# Side-chain swaps in a nanobody against a DjlA N-terminal domain protein

A leucine set among acidic residues, on a helix near the end of the chain, was the most distinctive residue of the target site. The target was a co-chaperone DjlA N-terminal domain-containing protein from Myxococcia, possibly a single domain of it, and the binder was a nanobody (VHH). All structures and changes in binding described here were predicted by computation, not measured.

Target sequence: MDVANKLAVCKVVAQAILSDAEITDEERAFLDKLMERYQLDPAQRREVLRRNVGDDPAELVRGIDDPGARETTLRELARAVATDGVLAAAEEQLLARVADALGIPREKVEDLIADAVLES

Starting nanobody: EVQLVESGGGLVQTGDSLRLSCAASGSSLPIQMEAWFRQAPGKQRELVARVFLFGGTKYADFAKVRFTISRDTAKQTVYLQMSSLRPEDTAVYYCAVVANKRAYWGQGTQVTVSS

Folding the sequences together gives this model.
């Protein structure tokens, strides 16, 4: 996946966790590890973290056209918000809105959620 | 609450087959996914196989040819059929299910494959 798509994935995850009134240390650590895994440099990390709190993560995904990047975005978001083997109702609603914006079929969304819950 | 009990583990020889069972009890919630994981000494727990609500399956690369996951919905039981076992398959095998967006884990069953 190219760097532009890696940045897009990280921006969606960042928007979701930094806009969430119930941000946890675990969610923030997940984002930091994601940026490290994608080998983002300091300028790129600043770009990811530059978020307006009121913006909707589902609006950020409108510019992602690559099918692989779209699926990766939802998968990483689901992993970021699943906690201790549980996905809370508010996070499930967020994932549903993002999935709709990404055009990801419902069956695939359920698979991604189950994987994220199992891995958390 | 869902409770999971694994069985069928044991000591076998290279080339043997073994069937693991995982019985689910304590809940009528729809099970969205069943999975088997394994953990060898000193290693991280790794996926072996999973089966989703509508019957789709996914296997780790090492399991694709030699292992089969299956479900008996009437008995609320998931199986892992393992064939052509090798010493590197030695591990504790864990059953897991996802129900109502929550993961449940069994206590594990030991499989030991001697050379």
């Amino acid at each position: 996946m190219d760097v532009a798509n890696k940045l897009a994935v990280c921006k969606v995850v960042a928007q979701a966790i930094l806009s969430d009134a119930e941000i946890t240390d675990e969610e923030r650590a997940f984002l930091d590890k994601l940026m490290e895994r994608y080998q983002l440099d300091p300028a790129q990390r600043r770009e990811v973290l530059r978020r307006n709190v009121g913006d909707d993560p589902a609006e950020l995904v409108r510019g992602i056209d690559d099918p692989g990047a779209r699926e990766t975005t939802l998968r990483e978001l689901a992993r970021a918000v699943a906690t201790d083997g549980v996905l809370a109702a508010a996070e499930e609603q967020l994932l549903a809105r993002v999935a709709d914006a990404l055009g990801i079929p419902r069956e695939k969304v359920e698979d991604l959620i189950a994987d994220a819950v199992l891995e958390s | 609450e869902v409770q999971l009990v694994e069985s069928g583990g044991g000591l076998v020889q290279t080339g043997d087959s073994l069937r693991l069972s995982c019985a689910a009890s304590g809940s009528s919630l729809p099970i969205q996914m069943e999975a088997w994981f394994r953990q060898a000494p000193g290693k991280q727990r790794e996926l072996v196989a999973r089966v989703f609500l509508f019957g789709g399956t996914k296997y780790a690369d090492f399991a694709k040819v030699r292992f089969t996951i299956s479900r008996d919905t009437a008995k609320q039981t998931v199986y892992l059929q393992m064939s052509s076992l090798r010493p590197e398959d030695t591990a504790v095998y864990y059953c897991a299910v996802v129900a109502n967006k929550r993961a449940y884990w069994g206590q594990g069953t030991q499989v030991t494959v001697s050379s």

Residues are numbered sequentially along each chain, without an antibody numbering scheme. The site comprised the target helix bearing that leucine, Leu118, along with helical Glu92 and a loop from Gly85 to Leu87. Each mutant of the nanobody was made from, and compared with, the baseline, meaning the best design up to that point.

## CDR2 and the base of CDR3

F54S replaced Phe54 in the binder's CDR2, whose contacts were unknown because the starting design could not be placed reliably on the target. Predicted affinity was essentially unchanged. The serine mutant had no dependable placement either, and the swap was not kept.

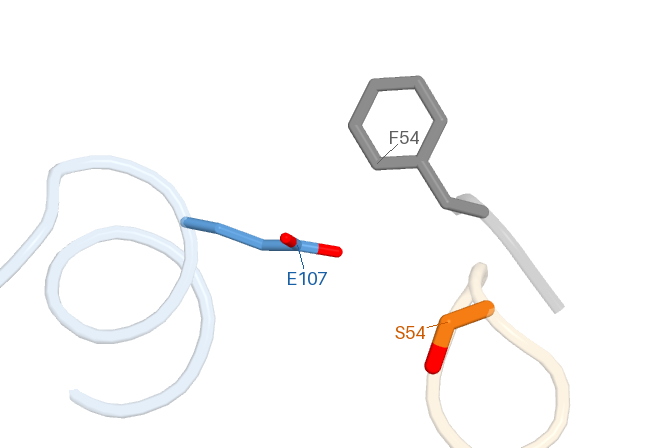
The F54S swap near target Glu107, with the old side chain in gray, the new one in orange and target residues in blue. The close-ups each come from a single predicted structure, whose polar contacts are dashed; only those that persist from model to model count as bonds in the text.

A96S added a hydroxyl to Ala96 at the base of the binder's CDR3, which likewise had no assignable partners. The swap was predicted to weaken binding and was dropped. The complex remained uncertain, so no contact could explain the loss.

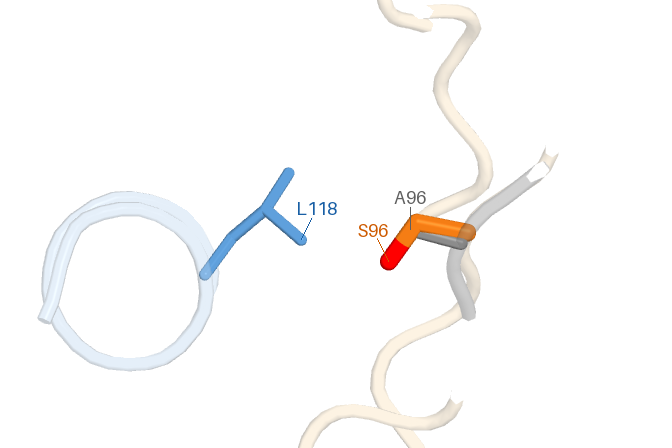
The A96S swap, shown with target Leu118.

F52Y added a hydroxyl to Phe52 in CDR2, again with no known contacts beforehand. Predicted affinity increased greatly, and this mutant became the baseline. The complex was now well defined, with binder Tyr52 lying against target Asp111 and Asp115 and hydrogen bonding to Asp115. Tyrosine keeps the aromatic ring while offering a donor to a carboxylate, which probably helped fix CDR2 on the acidic helix.

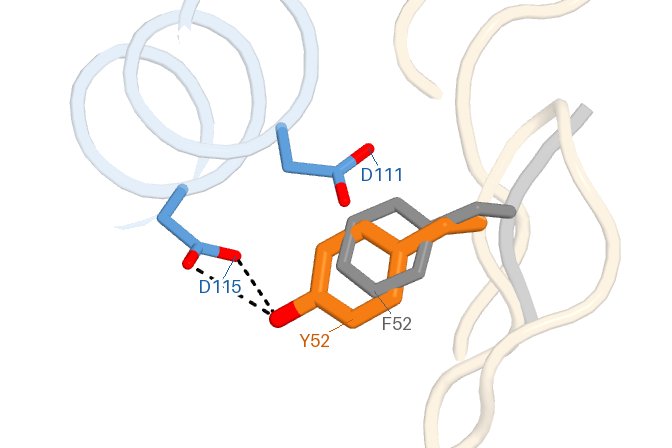
The F52Y swap beside target Asp111 and Asp115.

## Around target Asp115, Leu118 and Val86

A35G removed the methyl group of Ala35 in the binder's CDR1, which had only grazed target Leu118. Predicted affinity was lower, so alanine stayed. Gly35 made no lasting contact with the target. The lost methyl may have mattered despite its marginal contact, or glycine's flexibility may have loosened the local backbone.

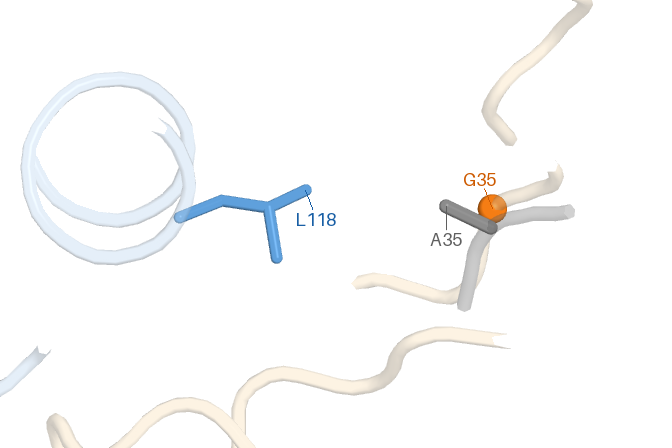
The A35G swap, shown with target Leu118.

K58P put proline in place of CDR2 Lys58, which had been in marginal contact with target Asp115. Predicted affinity held steady, and the baseline was retained. Pro58 had no persistent partner, and binder Met33 no longer rested on Asp115. Neither contact appeared to contribute much in this setting.

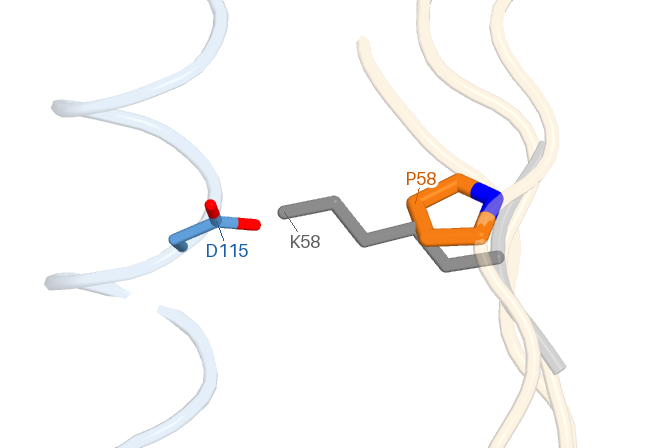
The K58P swap, shown with target Asp115.

R102Y exchanged CDR3 Arg102, which lay against target Val86, for an aromatic residue. Predicted affinity decreased, and arginine was kept. Tyr102 still lay against Val86, so the contacts did not explain the result. Removing a positive charge from the binder of an acidic target was one possible cause.

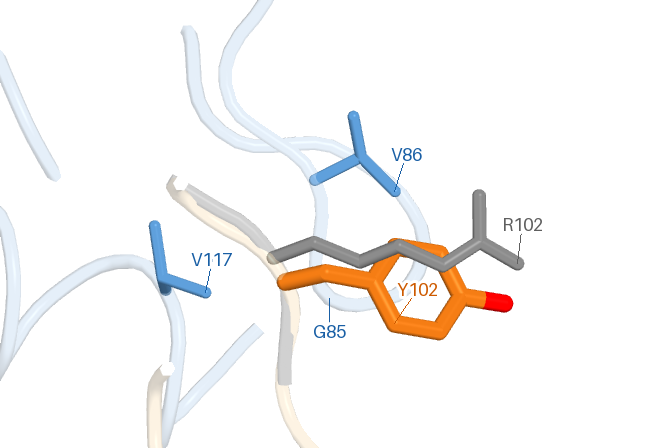
The R102Y swap with target Gly85, Val86 and Val117.

M33I and A103M were made together. In CDR1, Met33 had covered target Ala114, Asp115 and Leu118, while CDR3 Ala103 had touched Leu118 and formed a main-chain hydrogen bond with the backbone of target Gly85. The pair was predicted to weaken binding and was discarded. Both new residues kept those contacts, and Met103 also pressed against Gly85. Leu118 gained binder Ala35, Leu47 and Arg50 as neighbours but lost binder Trp105. The rearranged packing may have fitted less well, although neither swap could be blamed alone.

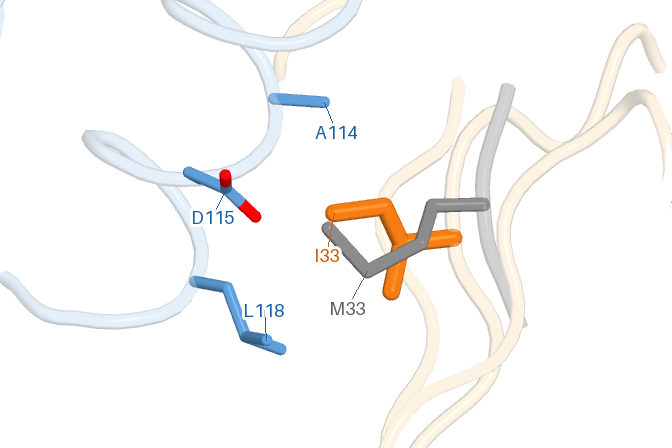
The M33I swap with target Ala114, Asp115 and Leu118.

R50F replaced CDR2 Arg50, which had formed a salt bridge with target Asp115. Predicted affinity decreased sharply, and the swap was rejected. The mutant could no longer be positioned on the target with confidence. Phenylalanine cannot pair with a carboxylate as arginine does, which suggested that the salt bridge was an important anchor.

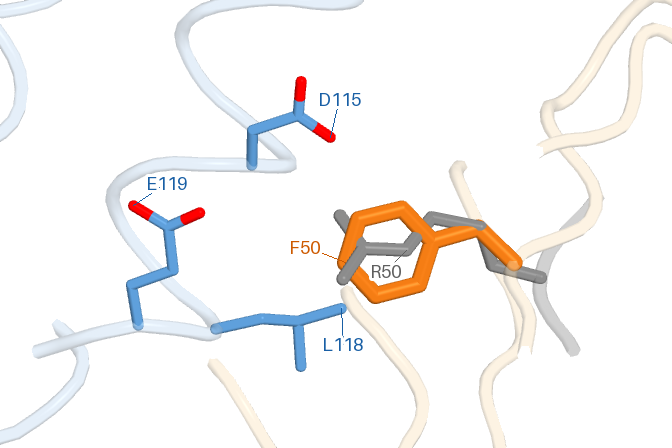
The R50F swap with target Asp115, Leu118 and Glu119.

## CDR3 between the target loop and helices

K101Y changed binder Lys101, which had lain against target Glu92 and Ile113, formed a salt bridge with Glu92 and hydrogen bonded backbone to backbone with Leu87. Predicted affinity was higher, and the swap joined F52Y in the baseline. Tyr101 kept the backbone bond and both packing partners, extended its packing to target Leu87 and Glu110, and hydrogen bonded to Glu110. A broad ring with a polar tip apparently suited this mixed hydrophobic and acidic patch well enough to outweigh the lost salt bridge.

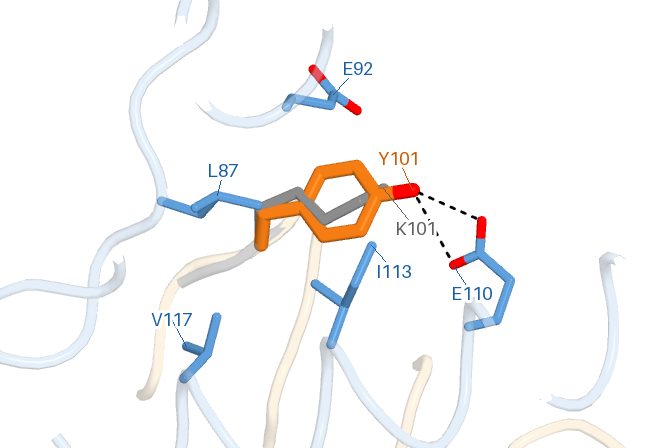
The K101Y swap with target Leu87, Glu92, Glu110, Ile113 and Val117.

## Along the acidic helix

F54H placed histidine at binder position 54, where phenylalanine rested on target Glu107. No appreciable change in affinity was predicted, and Phe54 remained. His54 kept the Glu107 contact and added a hydrogen bond to target Asp111. That bond may have done little more than replace bonds to water.

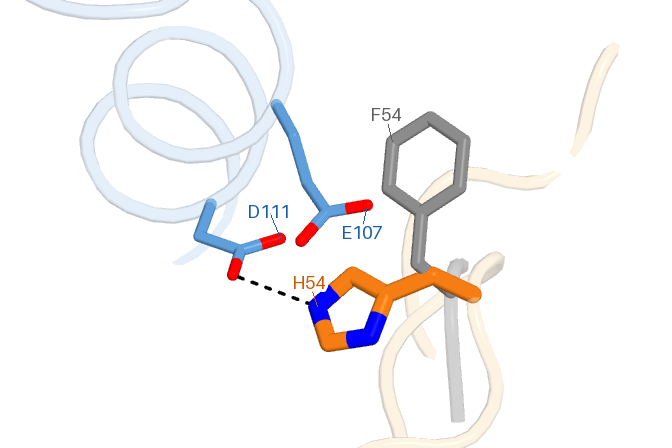
The F54H swap near target Glu107 and Asp111.

M33L altered binder Met33, the residue lying over target Ala114, Asp115 and Leu118. Predicted affinity was about the same, so the swap was not carried forward. Leu33 covered the same residues, and binder Lys58 gained a salt bridge with Asp115. Leucine seemed an adequate substitute for methionine, while the extra ion pair brought no evident net benefit.

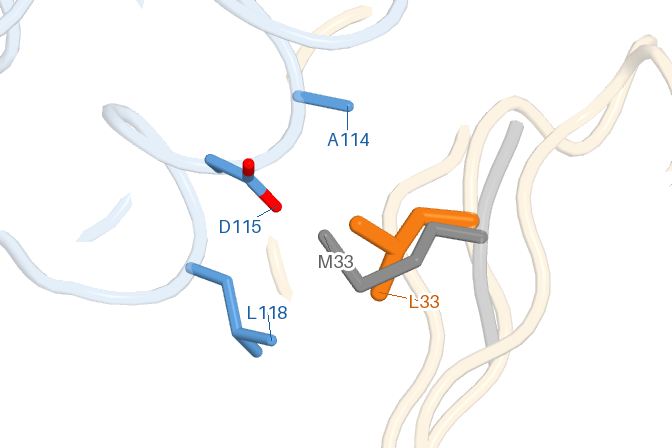
The M33L swap with target Ala114, Asp115 and Leu118.

F54Y added a hydroxyl to binder Phe54, whose partner was still target Glu107. This left predicted affinity, and the baseline, unchanged. Tyr54 rested on Glu107 without forming a hydrogen bond. The contrast with position 52 suggested that an added hydroxyl helps only where it can reach an acceptor.

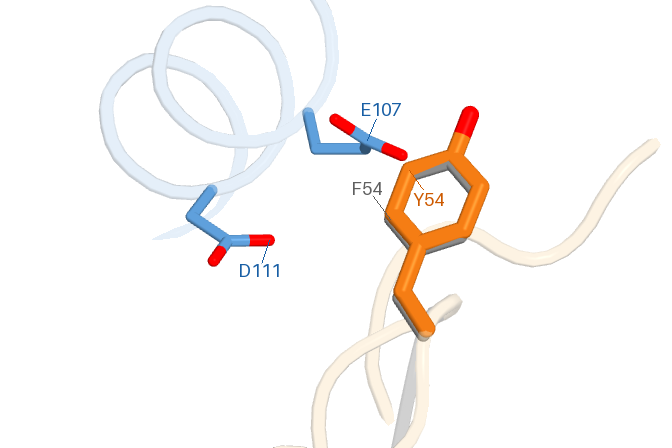
The F54Y swap near target Glu107 and Asp111.

## Both ends of the helix and the adjoining loop

F54N and Y101I were combined in one mutant. Binder Phe54 had touched target Glu107, and binder Tyr101 had spanned Leu87, Glu92, Glu110 and Ile113, with hydrogen bonds to Glu110 and the Leu87 backbone. Predicted affinity was far lower, and neither swap was kept. No reliable complex emerged. Loss of the tyrosine's ring and hydroxyl was a plausible cause, given the tolerance of position 54 so far, but neither swap was tested alone.

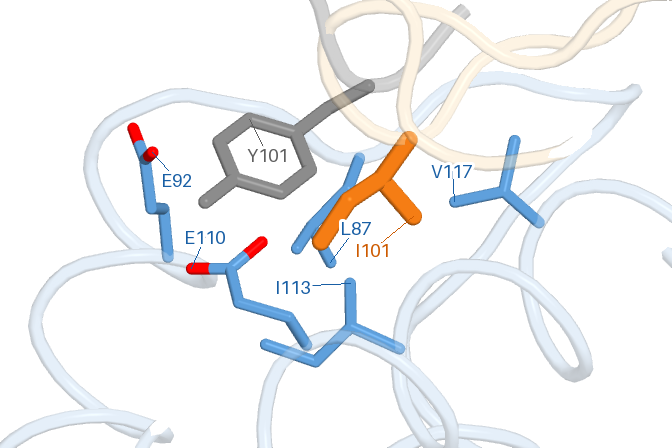
The Y101I swap, laid onto the earlier design's pose, with target Leu87, Glu92, Glu110, Ile113 and Val117.

G55S was paired with A103L. Gly55 in CDR2 had no consistent target contact, whereas CDR3 Ala103 touched target Leu118 and bonded to the Gly85 backbone. The pair was predicted to strengthen binding, and both swaps entered the baseline. Ser55 hydrogen bonded to target Asp111 through its side chain and backbone, and the backbone of binder Leu53 also bonded to Asp111. Leu103 retained the main-chain bond and lay against Gly85 and Leu118. Binder Ala35 and Arg50 closed onto Leu118, while binder Trp105 lost contact with it.

Much the same rearrangement around Leu118 had accompanied the lower predicted affinity of M33I with A103M, so it did not guarantee a gain. The bonds to Asp111, the shape of leucine or both may have been responsible.

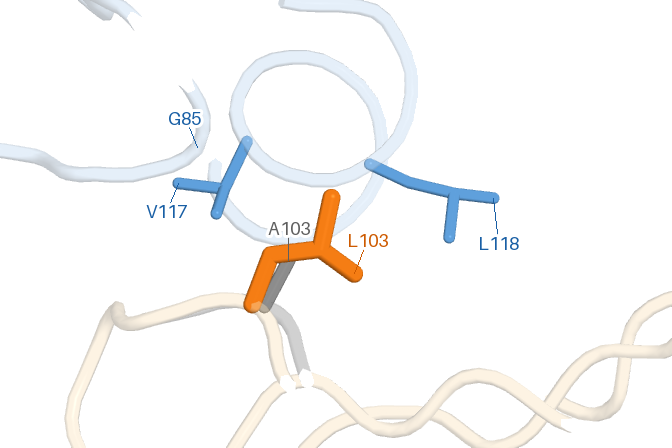
The A103L swap with target Gly85, Val117 and Leu118.

A35L and V98W enlarged binder Ala35, which touched target Leu118, and CDR3 Val98, which touched target Val117 and Leu118. Predicted affinity decreased steeply, and the baseline stood. The mutant had no trustworthy placement on the target. The larger side chains probably crowded the space that Leu118 occupied, although their separate effects were unknown.

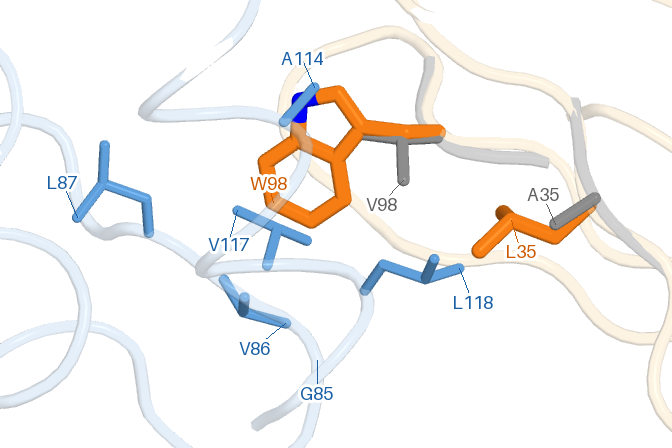
The V98W and A35L swaps, laid onto the earlier design's pose, with target Gly85, Val86, Leu87, Ala114, Val117 and Leu118.

## The CDR2 tip at target Glu110 and Asp111

F54H was tested again in the updated baseline, where binder Phe54 lay against target Glu107, Glu110 and Asp111 and bonded to Asp111 through its backbone. Predicted affinity hardly moved, and phenylalanine was retained. His54 kept the backbone bond and the packing against Glu107 and Asp111. It also hydrogen bonded to Glu110, but binder Tyr101 lost its own bond to that residue, so the changes may have cancelled.

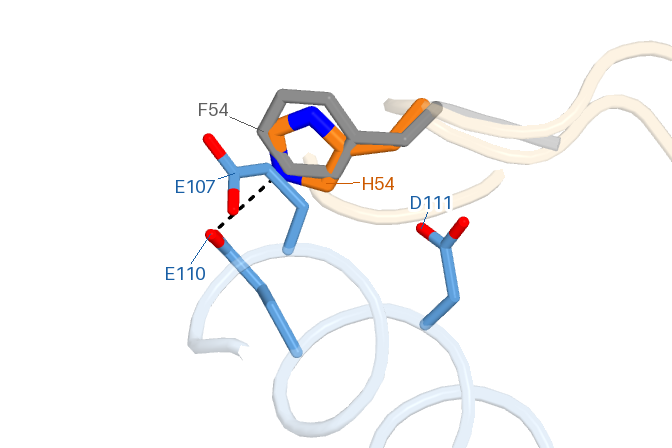
The F54H swap with target Glu107, Glu110 and Asp111.

L53R introduced a positive charge at binder Leu53, which had engaged target Asp111 only through its backbone. The mutant's predicted affinity was similar to that of the baseline, which stayed in place. Arg53 formed a salt bridge with target Glu110, but binder residues 53 and 54 lost their contacts with Asp111, and Tyr101 lost its bond to Glu110. Those losses probably offset the new ion pair.

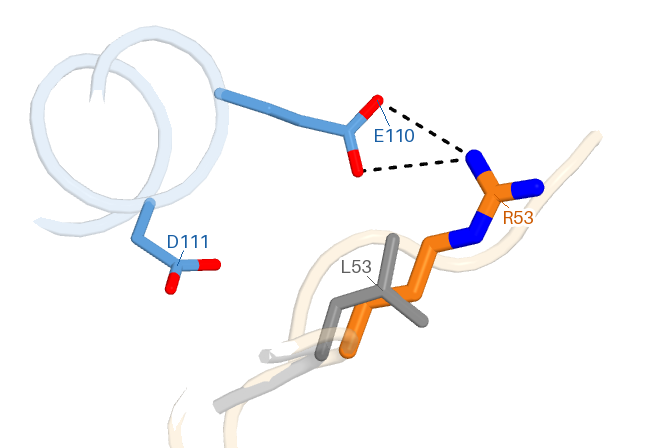
The L53R swap near target Glu110 and Asp111.

L53N put a neutral amide in place of the same leucine, with its backbone bond to target Asp111. The swap was predicted to leave binding much as it was and was not adopted. Asn53 hydrogen bonded to target Glu110 instead of Asp111, and the bond from binder Tyr101 to Glu110 again disappeared. The mutant appeared to have traded interactions without a net gain.

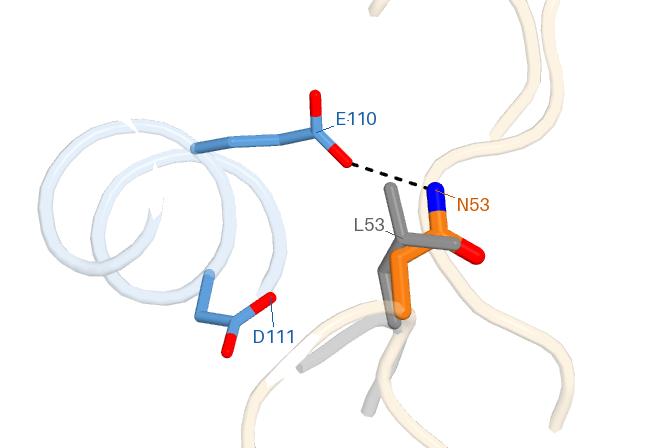
The L53N swap near target Glu110 and Asp111.

## The assembled interface

The best design carried F52Y, G55S, K101Y and A103L. Its predicted affinity was far higher than that of the starting nanobody, and its interface was modelled with confidence.

Final nanobody: EVQLVESGGGLVQTGDSLRLSCAASGSSLPIQMEAWFRQAPGKQRELVARVYLFSGTKYADFAKVRFTISRDTAKQTVYLQMSSLRPEDTAVYYCAVVANYRLYWGQGTQVTVSS

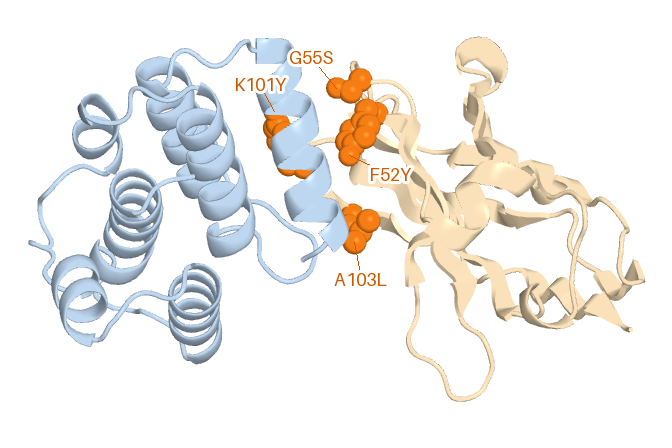
The whole final complex, with the target in pale blue, the binder in pale orange and the side chains that differ from the start as orange spheres.

The predictions favored a binder that met the acidic helix with well-placed donors and positive charge. Binder Arg50 formed salt bridges with target Asp115 and Glu119, and Tyr52 supplied both a ring and a hydroxyl for Asp115. Ser55 and the neighbouring CDR2 backbone bonded to target Asp111. In CDR3, tyrosine was preferred at position 101, reaching from target Leu87 to Glu110, and arginine was preferred to tyrosine at 102. The backbones of binder residues 101 and 103 held the target loop.

Around target Leu118, the predictions favored hydrophobic side chains of matched size: methionine or leucine at binder position 33, alanine at 35, valine at 98 and leucine at 103, alongside framework Phe37, which was never varied. Leu103 and Ser55 were supported only as a pair.

Changes to avoid, on these predictions, were phenylalanine at 50, glycine at 35, serine at 96, joint enlargement of 35 and 98, and the combinations M33I with A103M and F54N with Y101I. Binder positions 53, 54 and 58 tolerated the single swaps tried, but new partners for target Glu110 displaced the bond from Tyr101 and brought no predicted increase in affinity.